# Changing a minibinder against RNA 2',3'-cyclic phosphodiesterase

The target was RNA 2',3'-cyclic phosphodiesterase from Paenibacillus.

Target sequence: MGTQLGQERIFVALRVGQEASESLSHWSASIRETYHFRKWTHPQDLHITIQFLGDVWVEEIEKIKHALYQVAKQNHSFALQLGSLDTFGLIEAPKVWWVQPEGDLQSLDHLQSEIGHTCTALGYSPADRPYRPHITIARKYKGEIPFSELEHSFELPSLSWQVTEIVLCKIRVGSQPTYENLAVFPLLTK

Starting binder: MTRAEIRRLARESVFEEILAGPVFEFILARIEDPEDRRIFIREFDRGFDRGLDILDGIEVEEDDE

Co-folded model of the target and the binder:
Amino acid sequence: MGTQLGQERIFVALRVGQEASESLSHWSASIRETYHFRKWTHPQDLHITIQFLGDVWVEEIEKIKHALYQVAKQNHSFALQLGSLDTFGLIEAPKVWWVQPEGDLQSLDHLQSEIGHTCTALGYSPADRPYRPHITIARKYKGEIPFSELEHSFELPSLSWQVTEIVLCKIRVGSQPTYENLAVFPLLTK
Amino acid sequence: MTRAEIRRLARESVFEEILAGPVFEFILARIEDPEDRRIFIREFDRGFDRGLDILDGIEVEEDDE
């Protein structure tokens, strides 16, 4: 499952605003002793994935950067906010615990569609399922008490932020924070 | 689907689940045979653990097998 020499594992994402990231991380730290997950997302790794690109040859990265630059020039900043919590996987032992982004979901969906179309034009496979934006806070529940038996309904702070940029990220194996920004593409100001 | 195809599908989808989700439930919904579903669930879970090991910098077996 590791990458081959000359490849990077990359994705396109939006950052969560700094105040929202800090608040979410502070809250999650307060519950880690009760909710036993294998991996909690570092505050600097909190993000909304737009497009997973997989293992990409380093020679192809400049083409991707150029394409994302063009998309960013055609899209305006927009507001998002923290929404409710939910899980992927079995409720007894979720693989992913995540926060639903809320706010200007129309602009989010439009941006995702433009990036997806651009990536398809570069030869990356189009998505075969609906886009489901989410902010992952923890991965792989491993507690002895099934997650379904714990309180997992929380009211998170209603914090909003402006999405002002597209980020191209790579995975840094064995590092914290785990993700490195290869490039940042500012969106148009309103 | 053959067992090899199920294993490959599970392996290929793990990092997408880690980074983008929700791949697991989408793929599982398309597998009708109960035995194939059980194999996919098992192989995906194993792959997910290996994926998290990689992110943590824990050495894993080479993927050439």
């Amino acid at each position: 499952m590791g990458t081959q020499l000359g490849q990077e594992r990359i994705f396109v994402a939006l950052r969560v605003g700094q105040e929202a990231s800090e608040s979410l991380s502070h809250w999650s730290a307060s519950i880690r002793e009760t909710y036993h997950f294998r991996k909690w997302t570092h505050p600097q790794d909190l993000h909304i994935t737009i497009q997973f690109l997989g293992d990409v040859w380093v020679e192809e990265i400049e083409k991707i950067k150029h394409a994302l630059y063009q998309v960013a020039k055609q899209n305006h900043s927009f507001a998002l906010q923290l929404g409710s919590l939910d899980t992927f996987g079995l409720i007894e032992a979720p693989k992913v615990w995540w926060v639903q982004p809320e706010g200007d979901l129309q602009s989010l969906d439009h941006l995702q569609s433009e990036i997806g179309h651009t990536c398809t034009a570069l030869g990356y496979s189009p998505a075969d399922r609906p886009y489901r934006p989410h902010i992952t806070i923890a991965r792989k529940y491993k507690g002895e008490i099934p997650f379904s038996e714990l309180e997992h309904s929380f009211e998170l702070p209603s914090l909003s932020w402006q999405v002002t940029e597209i980020v191209l990220c790579k995975i840094r194996v064995g590092s914290q924070p785990t993700y490195e920004n290869l490039a940042v593409f500012p969106l148009l100001t309103k | 689907m053959t067992r090899a195809e199920i294993r490959r599908l599970a392996r290929e989808s793990v990092f997408e689940e880690i980074l983008a989700g929700p791949v697991f439930e989408f793929i599982l919904a398309r597998i009708e045979d109960p035995e194939d579903r059980r194999i996919f669930i098992r192989e995906f879970d194993r792959g997910f653990d290996r994926g998290l090991d990689i992110l943590d910098g824990i050495e894993v077996e080479e993927d050439d097998e």

All structures and binding outcomes here were predicted by computation, and none was checked by experiment.

## G21E

In the starting design, the first reference, binder G21 sat in the loop after helix 1 and grazed target F88 and H134. Changing it to glutamate was predicted to weaken binding.

E21 only brushed target I50, R129, Y131 and H134, while binder F15, I18 and L19 lost packing against target I171, R139 and F11, respectively. L19 did gain target R9, but in this setting the added side chain probably unsettled helix 1 for little return.

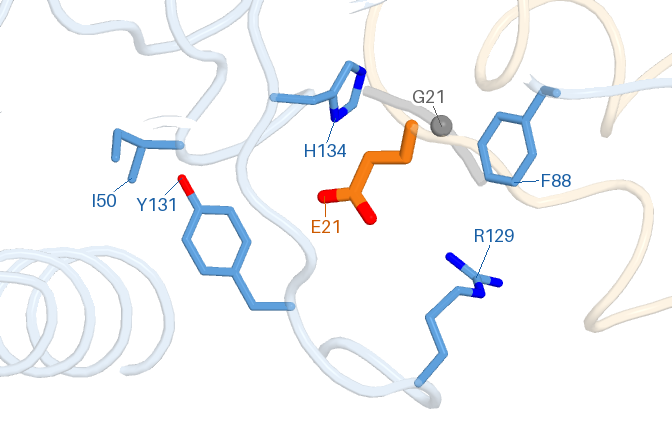
G21E beside target I50, F88, R129, Y131 and H134, with the old residue gray, the new one orange and the target's residues blue. The close-ups each come from a single predicted structure, whose polar contacts are dashed; a bond that most other predictions lack is treated as absent in the text.

## R30I + D45S

Binder R30, in helix 2, had no steady target contact, whereas D45, in helix 3, formed salt bridges with target K95 and K140. This mutant was far less likely to bind, by the model.

It could not be placed on the target with confidence. Serine cannot balance the charge of those lysines, a plausible cause, though R30I may have contributed.

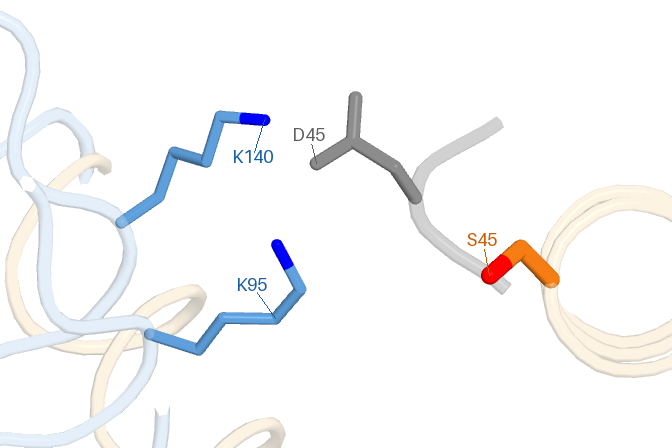
D45S near target K95 and K140, with the mutant laid onto the reference pose.

## V14L + E25I

Binder V14, in helix 1, rested against target M1, and E25, in helix 2, lay at the edge of target G89. The predicted effect of the pair was negative.

Neither new side chain held a contact. The binder shifted, its F15 leaving target I171 and its I18 leaving target R139. The added hydrophobic surface apparently found nothing to cover.

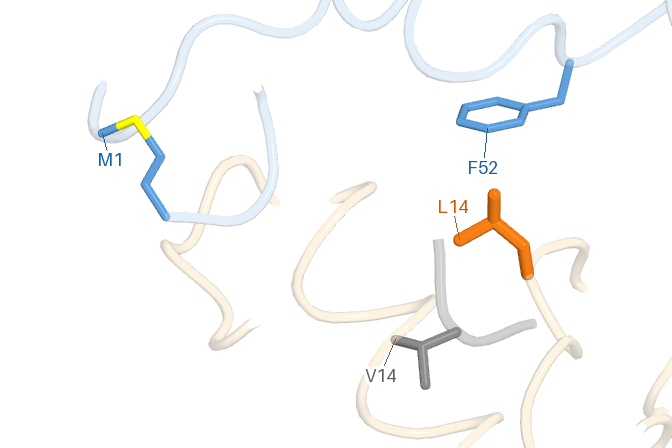
V14L with target M1 and F52.

## A20Q + E25Q + D63V

Binder A20, in the loop after helix 1, packed against target T49, while E25 and the tail residue D63 skimmed target G89 and M1, respectively. Together the changes were predicted to destabilize the complex.

Q20 kept target T49 and added packing and a backbone hydrogen bond at target F52. Q25 stayed marginal and V63 held no contact. However, binder V14, F15 and L19 all lost hydrophobic contacts, which may have outweighed the new bond.

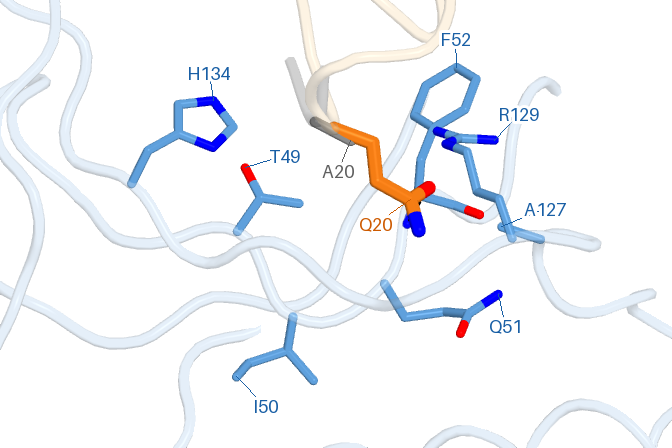
A20Q among target T49, Q51, F52, R129 and H134.

## D53E + D56E

In helix 3, binder D53 formed a salt bridge with target R38, and D56 with both R38 and K39. With glutamates there, the mutant was predicted to bind more weakly.

Both still paired with target R38, but position 56 lost target K39, as did binder L55, and binder D49 lost its backbone hydrogen bond to R38. The charges were unchanged, so the shorter reach of aspartate probably suited at least one position better.

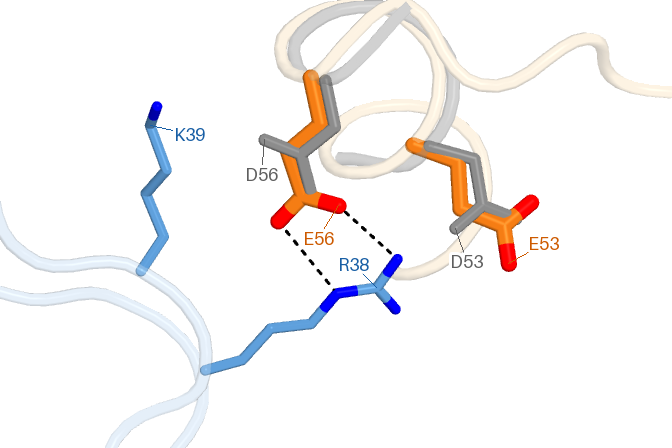
D53E and D56E facing target R38 and K39.

## R30L

Binder R30 made no lasting contact with the target. Leucine in its place left predicted binding about the same, and the reference was retained.

L30 made no lasting contact either. Since the arginine was dispensable, D45S became the likelier culprit in R30I + D45S, although isoleucine suits a helix less well than leucine does.

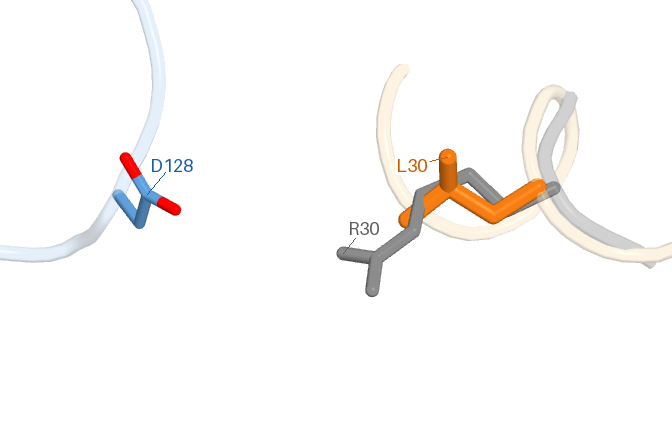
R30L with target D128.

## L19V + L55M + D56T

Binder L19, in helix 1, packed against target F11, F52, I171 and Y179 and made a backbone hydrogen bond to T49. Binder L55 lay against target K39 and I171, with a bond between its backbone and that of G174, while binder D56 paired with target R38 and K39. The mutant was less likely to bind, by the model.

V19 kept the leucine's contacts and added a backbone bond to target H47. M55 traded its old partners for target T178 and Y179, and T56 merely packed against K39. The lost polar contacts at the end of helix 3 were the likelier cost.

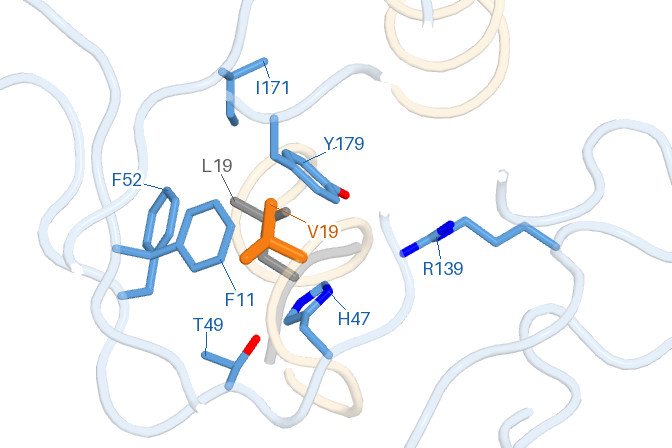
L19V among target F11, H47, T49, F52, I171 and Y179.

## D53W

Binder D53 paired with the positive charge of target R38. Tryptophan here was predicted to destabilize the complex.

W53 scarcely reached R38, and binder V14 and I54 came away from target M1. An aromatic ring can stack on arginine, but this one apparently offered no substitute for the salt bridge.

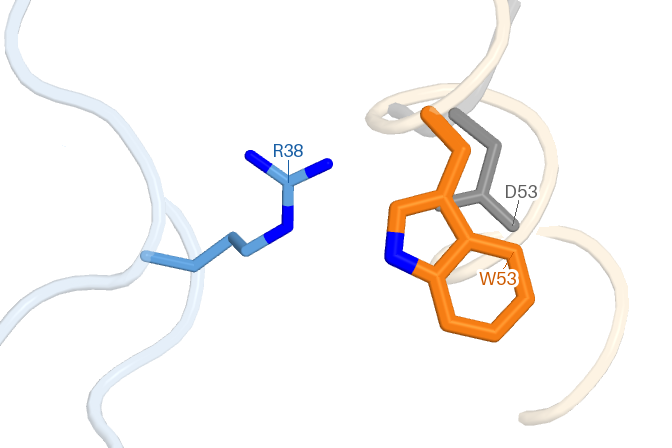
D53W beside target R38.

## L19K + G47I

Binder L19 occupied the hydrophobic pocket of target F11, F52, I171 and Y179, and G47, in helix 3, lightly touched target M1. The predicted effect was strongly negative.

No reliable pose emerged. Burying lysine's charge among nonpolar residues is costly, and isoleucine may not have fitted in glycine's space. Either could have been responsible.

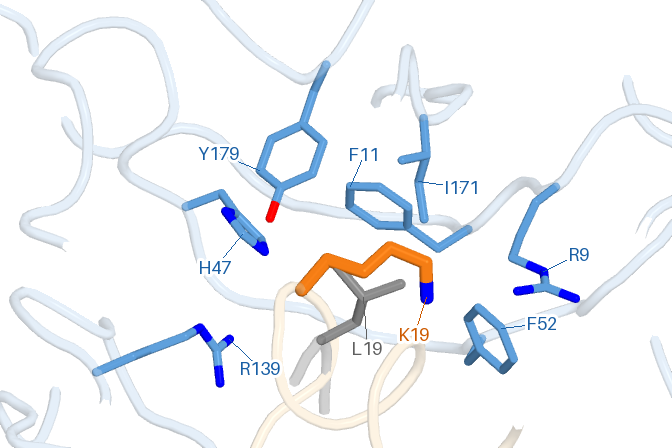
L19K with target R9, F11, F52, I171 and Y179.

## L19M

Binder L19, in that same pocket, became methionine. Predicted binding was essentially unchanged, so leucine stayed.

M19 reproduced the packing and the backbone bond to target T49. The pocket seemed to need hydrophobic bulk more than leucine's exact shape.

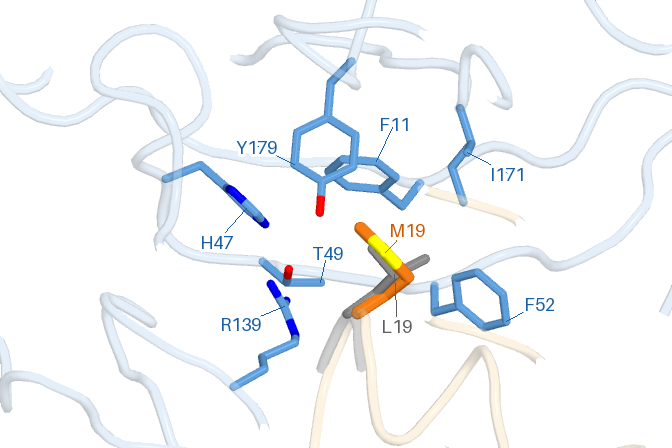
L19M among target F11, T49, F52, I171 and Y179.

## E16Y + G21S

Binder E16, in helix 1, packed against target F52 and R129 and formed a salt bridge with the latter. Binder G21 had only glancing contact with target F88 and H134. This mutant was predicted to bind more weakly.

Y16 kept only target F52, while S21 hydrogen-bonded to target R129. That neutral bond probably fell short of the salt bridge, and binder V14, F15 and L19 also lost packing.

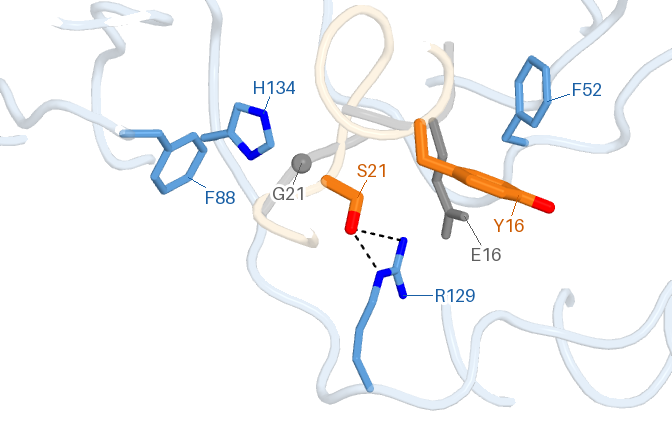
E16Y and G21S with target F52, F88, R129 and H134.

## A20G + F48Y

Binder A20 touched target T49, and F48, in helix 3, lay against target K95, R139 and K140. The mutant was predicted to bind more tightly and became the reference.

Y48 preserved that packing and added hydrogen bonds to target R139 and the backbone of K95. G20 made only slight contacts. Binder L19 gained target R9 and binder F24 gained K95, although binder D49 lost its bond to target R38. Tyrosine's hydroxyl was an appealing explanation, but a more flexible loop could also have helped.

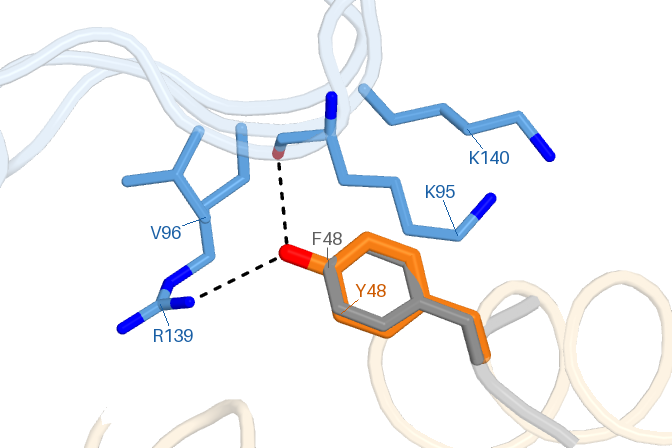
F48Y with target K95, V96, R139 and K140.

## L52R + D56Y

In helix 3 of the new reference, binder L52 packed against target R38 and R139, and D56 paired with target R38 and K39. These changes were predicted to destabilize the complex severely.

The model found no convincing placement. Adding a positive charge beside target arginines while removing a negative one probably made this basic surface repel the binder.

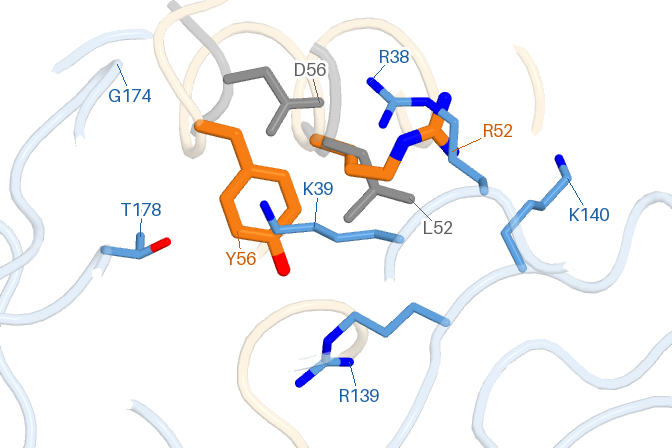
L52R and D56Y near target R38, K39, R139 and K140, with the mutant laid onto the reference pose.

## E16D + I18L

Binder E16 contacted target F52 and R129, while I18, also in helix 1, packed against target R139 and bonded to it through the backbone. The predicted effect was negative.

D16 kept the salt bridge to R129 but lost F52, and L18 kept its predecessor's contacts. Binder F15, L19 and F24 lost packing, though F24 and E25 gained some at target G89 and F88. The shorter acid may have shifted helix 1, but the contacts gave no clear answer.

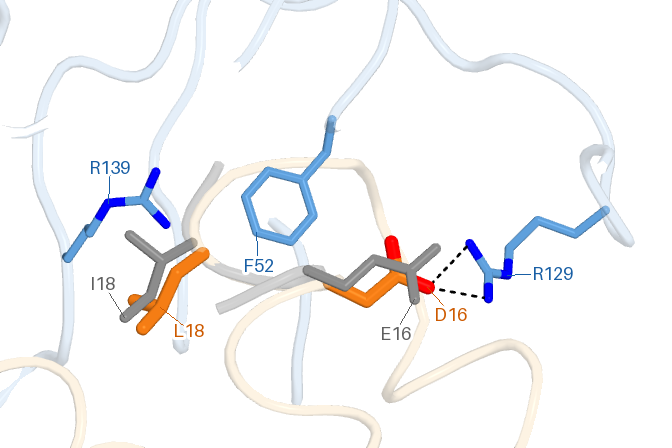
E16D and I18L with target F52, R129 and R139.

## E25D

In the reference, binder E25 hydrogen-bonded to the backbone of target G89. Aspartate there was predicted to stabilize the complex and was carried forward.

D25 kept the bond. Binder F24 gained packing against target G89 and binder E17 a backbone bond to target R139, while binder F26 left target D128. The shorter side chain plausibly drew the start of helix 2 closer to the target's loop.

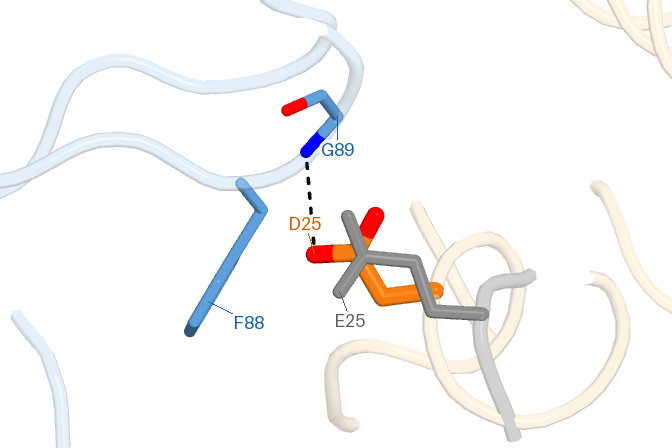
E25D beside target F88 and G89.

## L19F + G21E + F26Y

Binder L19 contacted target R9, F11, T49, F52, I171 and Y179. Binder G21 grazed target R129 and H134, and F26, in helix 2, leaned on R129. The mutant was more likely to bind, by the model, and became the reference.

F19 kept target R9, F52 and I171 and reached V173, giving up F11, T49 and Y179. E21 remained peripheral, and Y26 stayed on R129. Binder P22 gained target H134 and a backbone bond to R129, while binder F15, E16 and I18 each lost a contact. The ring may have reseated the adjoining loop, but no single change could be credited. G21E, unfavorable alone in the starting design, was at least tolerated in this company.

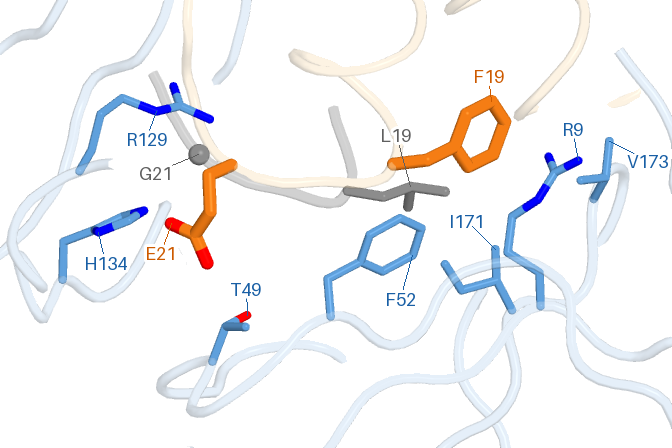
L19F and G21E with target R9, F52, R129, H134, I171 and V173, with the old binder laid onto the new pose.

## The final design

The best design carried L19F + A20G + G21E + E25D + F26Y + F48Y. It had a confidently modelled interface and was predicted to bind far more tightly than the starting binder.

Final binder: MTRAEIRRLARESVFEEIFGEPVFDYILARIEDPEDRRIFIREFDRGYDRGLDILDGIEVEEDDE

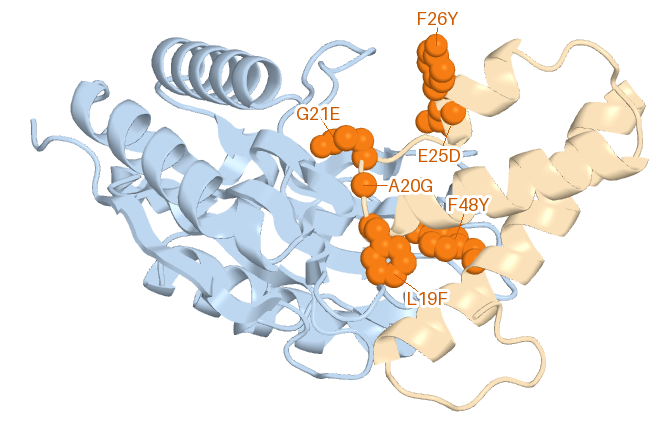
The final complex, with the target pale blue, the binder pale orange and the side chains that differ from the start as orange spheres.

## What this target wants from a binder

The predictions favored acids facing the target's basic residues: binder E16 at target R129, binder D45 and D49 at target K95 and K140, and binder D53 and D56 at target R38 and K39. Length seemed to matter too, with glutamate preferred at 16 and aspartate at 53 and 56, though these were changed in pairs. Aspartate at 25, bonded to the backbone of target G89, was the only change predicted to help on its own.

They also favored a hydrophobic side chain at binder position 19 against target F52 and I171, where leucine, methionine and phenylalanine all served. Binder F24, F44 and Y48 covered target K95, with Y48 adding hydrogen bonds, and leucines at binder 52 and 55 lay along target R38 and K39. Binder position 30 contributed little.

The predictions argued against removing the interface acids, putting positive charge at 19 or 52, and accepting a new contact at the expense of the packing of helix 1. Most of these warnings came from combined changes, so they apply more securely to regions than to single residues.